# Minibinder variants against a bacterial anti-sigma factor antagonist

The target is a bacterial anti-sigma factor antagonist.

Target sequence: MNIEFEEIDGIIVATLFGELDGRTAPLVQDQLLALPRLGGKVLLDMSGVGYISSAGLRALLMLYRQMVADNGRVALVGLTESIRDVMSVTGFLEFFNDYGTLPEGLAALRADDDQ

Starting binder: LFDYLPARARRIISRLERTADAYNASSGGARSERLLARVERLEDEYFATAELVIQMYYAWRNQ

Here is the predicted structure of the unmutated complex.
Amino acid sequence: MNIEFEEIDGIIVATLFGELDGRTAPLVQDQLLALPRLGGKVLLDMSGVGYISSAGLRALLMLYRQMVADNGRVALVGLTESIRDVMSVTGFLEFFNDYGTLPEGLAALRADDDQ
Amino acid sequence: LFDYLPARARRIISRLERTADAYNASSGGARSERLLARVERLEDEYFATAELVIQMYYAWRNQ
């Protein structure tokens, strides 16, 4: 599991690669919660994620809760069919905005920008 | 088992998020402690339910 970070238009893009399971989820959670602007806007690019377990969902929920507590926004981009299915049937997609592509996610978060 | 577990998971996470929002807005004291305890109970219930749903999904997908 690898995470790469980039900033585009004041939005942090975190790109995840590999499997998000019980072995990797704690490490991913620590890296995401160490971001300097959890009160800002974060996109999780999950196009490289092929598997997610309940531990992976917990890591994403912890990020979401911390960002809400800090008045931040987080969204997902690039979910594969299997990851989308898992998130849909467990209810994550009702409470996470997701977009098919990075440009779509960026456009959505820019629209919420109150400059 | 058909749609019961997925529907239950969805209900729990909705309740969890509302309770977590209330906890985040609280100022401490007995009410905050009660809200946090409820958040923790809802988290345990949600992830136990979600684990079963996920196991069913991957078992179905891998046949």

All structures and binding changes are a model's predictions for each variant, not measurements.

Step 1. The predicted outcome of E17→G is a gain in binding. In the binder's first helix, E17 rests against target F95, which glycine only grazes. Binder R10 gains contact with target V89 and T90, while binder V53 loses target V89. Removing a charge beside an aromatic ring may be what helps. G17 enters the parent sequence, the best design so far, from which each step starts.

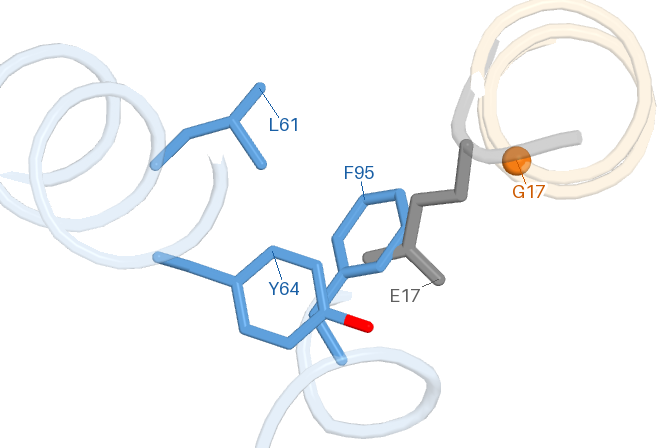
E17→G, with the old side chain gray, the new residue orange, and target L61, Y64 and F95 blue. These views use one predicted model apiece and draw its polar contacts as dashes; the text goes by what most predictions agree on, which may be fewer bonds.

Step 2. For I13→Q, in the first helix, the prediction is an improvement on the parent sequence. Both side chains touch target G91 and F95, but glutamine trades target F92 for E94. A neutral amide plausibly suits this partly polar spot better than a branched hydrocarbon. Q13 is carried forward.

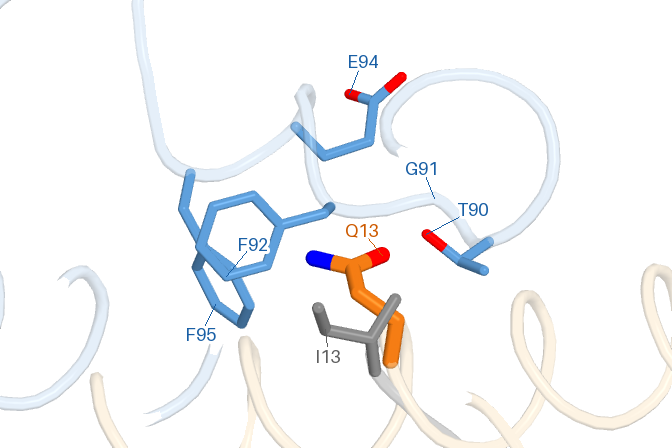
I13→Q beside target G91, F92, E94 and F95.

Step 3. Predicted affinity after Q13→K stands far below that of the parent sequence. Lysine keeps glutamine's three target neighbors and adds a salt bridge to target E94, so the contacts do not explain the drop. Holding a charge against target F95 may cost more than the bridge returns. Q13 stays.

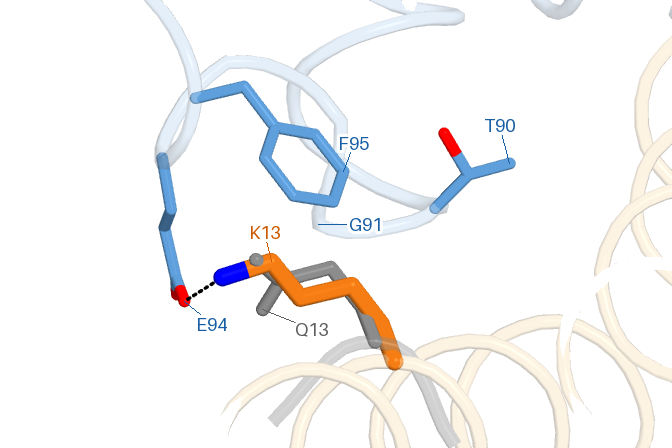
Q13→K beside target G91, E94 and F95.

Step 4. Y58→F, in the second helix, is expected to leave the binder holding the target about as tightly. The ring still lies against target Y51 and exchanges target V86 for S82, which suggests that the hydroxyl is dispensable. The parent sequence keeps Y58.

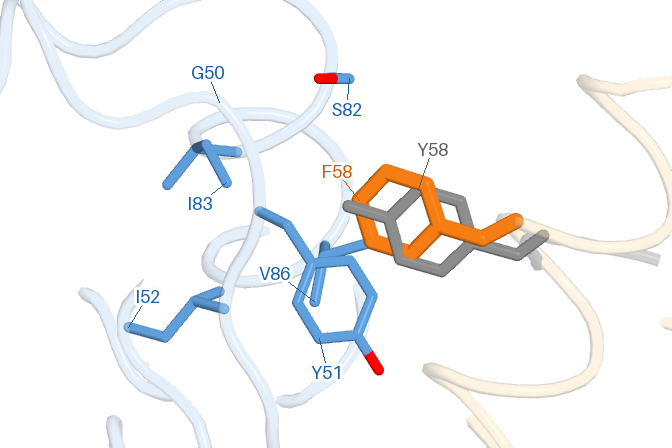
Y58→F with target Y51, S82 and V86.

Step 5. The computed outcome of F47→Y, in the second helix, is a large loss of binding. F47 nestles among target S54, L57, R58 and L61, whereas tyrosine retains only R58 and L61. Binder A9 and R10 also lose contact with target T90. The hydroxyl probably fits poorly on this leucine-lined surface and shifts the binder. F47 stays.

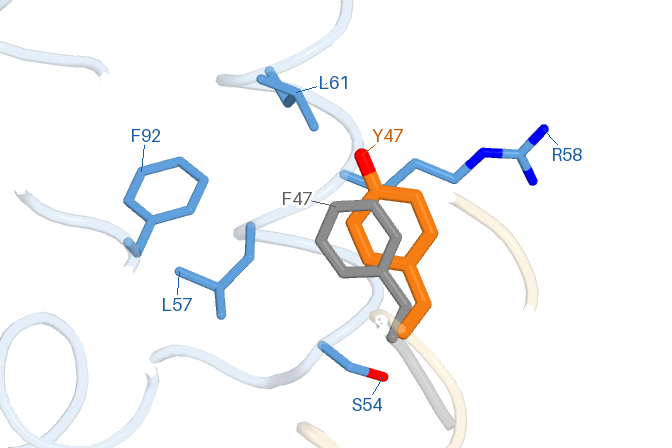
F47→Y among target S54, L57, R58 and L61.

Step 6. For A50→Q with Y58→W, both in the second helix, the prediction is a large regression. A50 only brushes target S54, L57 and T90, while glutamine presses on T90 and hydrogen-bonds to its backbone. Tryptophan keeps target Y51 and V86 and adds S82. Binder A9 and R10 lose target T90 and V89, respectively. Crowding at position 50 is plausible, but neither replacement is tested alone. Both are dropped.

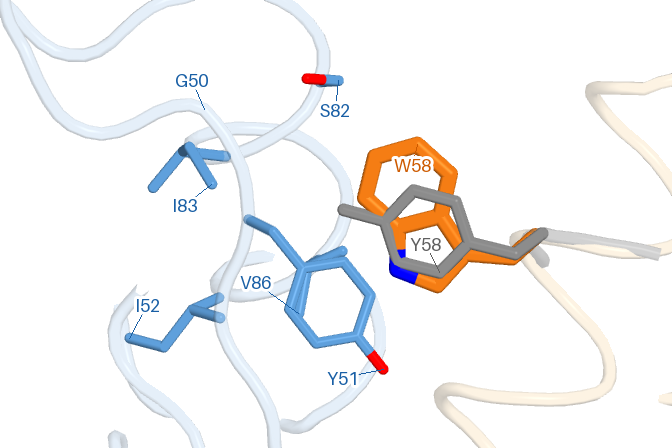
Y58→W with target Y51, S82 and V86.

Step 7. Modelled affinity after E43→Y, in the second helix, falls far below that of the parent sequence. Glutamate forms a salt bridge with target R65. Tyrosine lies against target L61 and R65 but cannot pair with the charge, and its packing appears to be a poor substitute. E43 is retained.

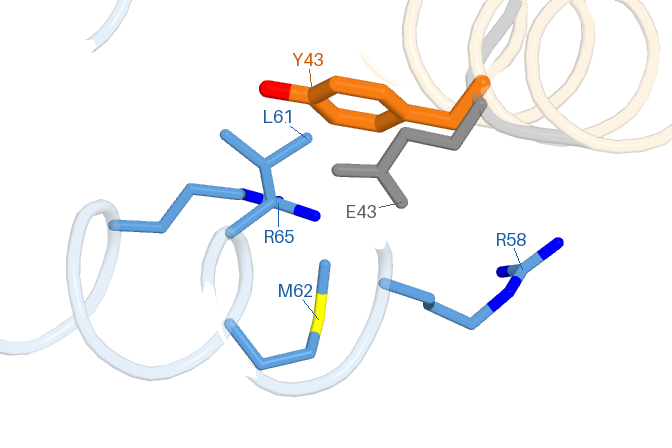
E43→Y near target R58, L61, M62 and R65.

Step 8. R10→I, in the first helix, is predicted to leave binding about as tight. Arginine lies along target V89 and T90 and hydrogen-bonds to the V89 backbone, while isoleucine scarcely reaches them. Binder Y46 also loses a hydrogen bond to target T90. New contacts from binder A50 and V53 to the same stretch may compensate, or R10 may contribute little. The replacement is not kept.

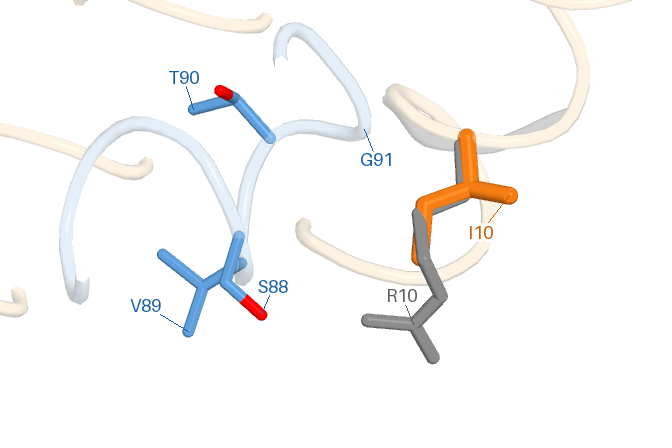
R10→I beside target V89, T90 and G91.

Step 9. The predicted outcome of E51→R, in the second helix, is no real change in binding. Glutamate hydrogen-bonds to both the side chain and backbone of target S54, which arginine hardly contacts. Those bonds seem to add little, perhaps because water can serve as well. E51 remains.

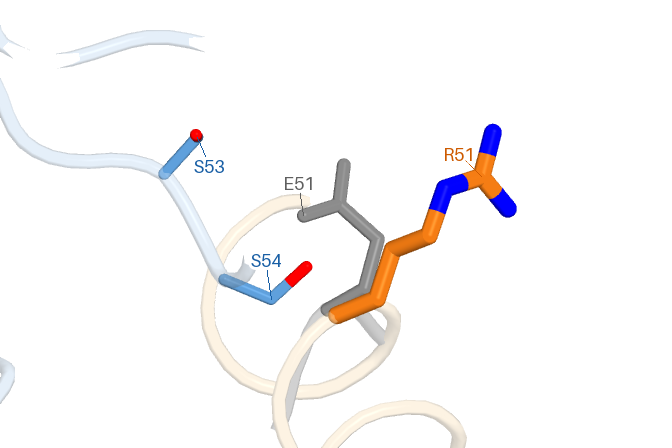
E51→R beside target S53 and S54.

Step 10. For P6→S in the first helix with I54→E in the second, the prediction is a regression. Position 6 touches target V89 either way. Binder I54 covers target S53, S54 and V86; glutamate gives up V86 and hydrogen-bonds to target Y51 and the S54 backbone, while binder E51 loses its bonds to that serine. Swapping nonpolar packing for a charge is the likelier cause, though the pairing leaves this open. Neither is kept.

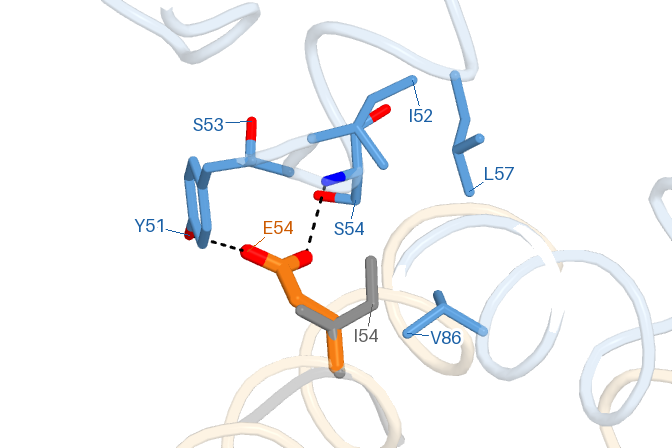
Binder I54→E among target Y51, S53, S54 and V86.

Step 11. Computed affinity after A9→Q, in the first helix, stands far below that of the parent sequence. Alanine sits against target T90. Glutamine keeps that contact and adds a hydrogen bond to the T90 backbone, but binder R10 comes away from target V89 and T90. Since step 8 tolerates a similar loss, extra bulk disturbing the fit of the helix is a more likely explanation. A9 stays.

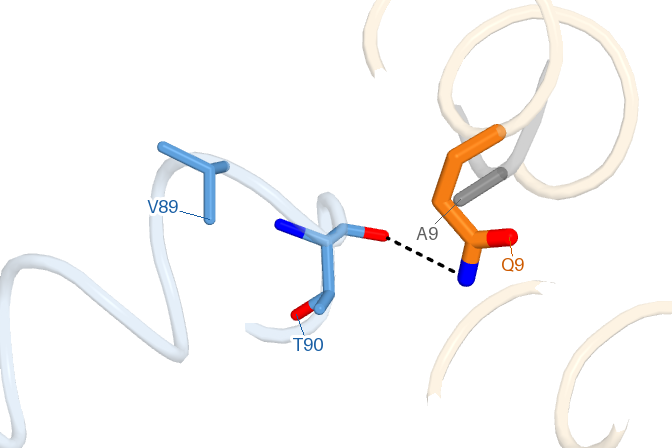
A9→Q beside target V89 and T90.

Step 12. L16→P is expected to leave the binder holding the target far less tightly. Leucine leans on target F95, whereas proline makes no lasting contact, and binder P6 and A9 now meet target G91. Proline lacks the backbone NH needed for helical hydrogen bonding, so it probably distorts the first helix. L16 is retained.

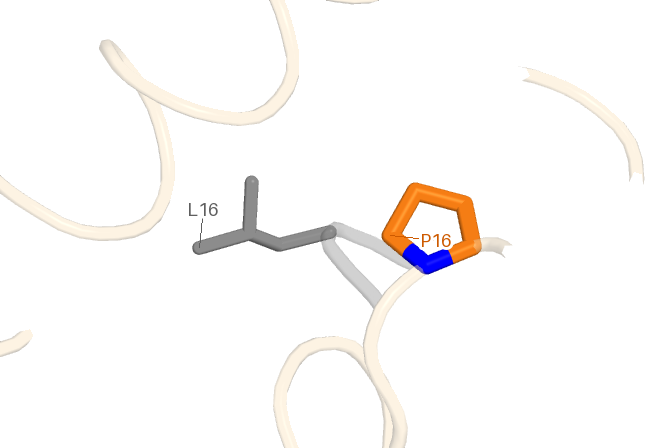
L16→P, with the old binder laid onto the new pose and no target residue close enough to draw.

Step 13. The modelled outcome of N24→F, late in the first helix, is a loss of binding. Asparagine only skims target V68, while phenylalanine settles against target V68 and A69. The added contact does not account for the decline. N24 stays.

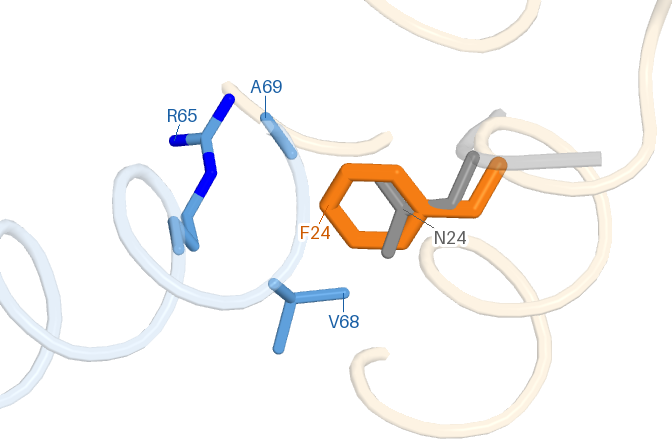
N24→F near target R65, V68 and A69.

Step 14. For Q13→N, the prediction is a steep regression from the parent sequence. The shorter amide keeps target F95 and hydrogen-bonds to the backbone of target G91, but no longer reaches target E94. Binder A9 also loses target T90. With steps 2 and 3, this suggests that both glutamine's length and its neutral polar tip matter. Q13 remains.

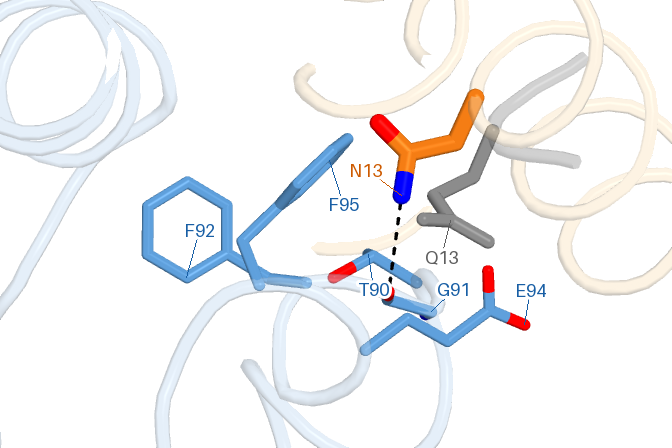
Q13→N beside target T90, G91, E94 and F95.

Step 15. Predicted affinity after P6→A with A20→I, both in the first helix, stands above that of the parent sequence. Position 6 keeps its contact with target V89. A20 has no consistent partner, but isoleucine reaches target R65, the salt-bridge partner of binder E43. This packing may help, as may alanine's preference for helices, and the two effects cannot be separated. Both are carried forward.

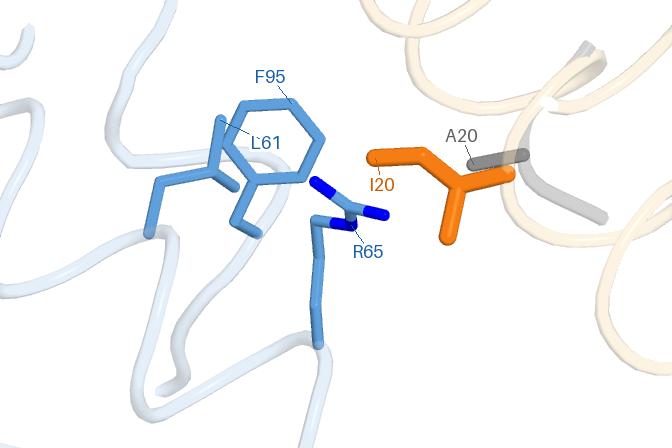
A20→I with target L61, R65 and F95.

Step 16. Y46→R with Y57→K, both in the second helix, is predicted to leave binding far weaker. Y46 contacts target T90 and F92 and hydrogen-bonds to T90. Y57 lies across target S82, D85 and V86 and hydrogen-bonds to D85. The variant cannot be placed reliably on the target, so its contacts are unknown. At least one ring probably matters, or the new charges are poorly tolerated. Both tyrosines stay.

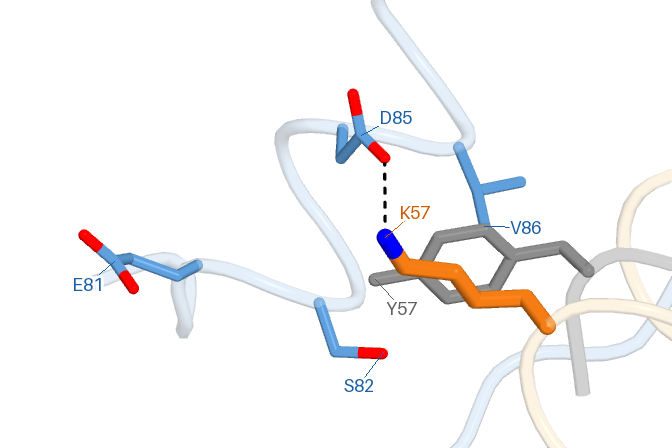
Y57→K with target E81, S82, D85 and V86.

The best design overall comes from step 15 and carries P6→A, I13→Q, E17→G and A20→I. It is predicted to bind far better than the starting binder, and its interface is modelled with confidence.

Final binder: LFDYLAARARRIQSRLGRTIDAYNASSGGARSERLLARVERLEDEYFATAELVIQMYYAWRNQ

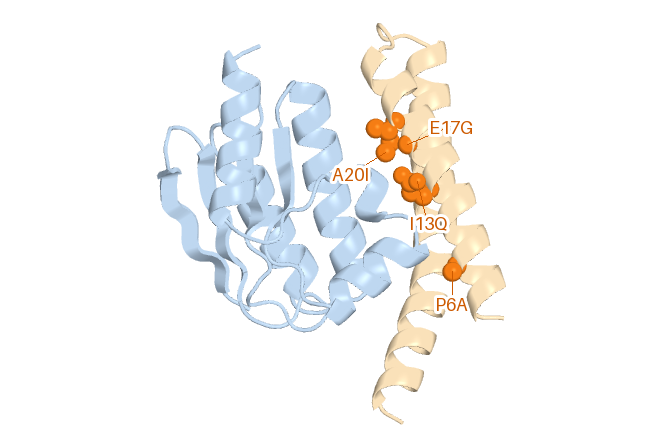
The final complex, with the target pale blue, the binder pale orange, and side chains that differ from the start as orange spheres.

The predictions favor a second helix that presents nonpolar and aromatic side chains alongside an acid: F47 against target L57 and L61, and E43 paired with target R65. I54 on target V86 and the tyrosines at 46 and 57 also look worth preserving, although that evidence comes from paired replacements. Position 58 accepts phenylalanine, and position 51 accepts arginine.

On the first helix, the predictions favor a small residue at 9 against target T90, glutamine at 13 beside target G91, E94 and F95, leucine at 16, and glycine over glutamate at 17. A6 and I20 are favored as a pair, while position 10 tolerates isoleucine.

They argue against proline at 16, a hydroxyl on the ring at 47, lysine or asparagine at 13, and phenylalanine at 24. Extra polar contacts are a poor guide on their own: the variants that add a hydrogen bond to the backbone of target T90 or G91, or a salt bridge to target E94, are all predicted to bind far less well.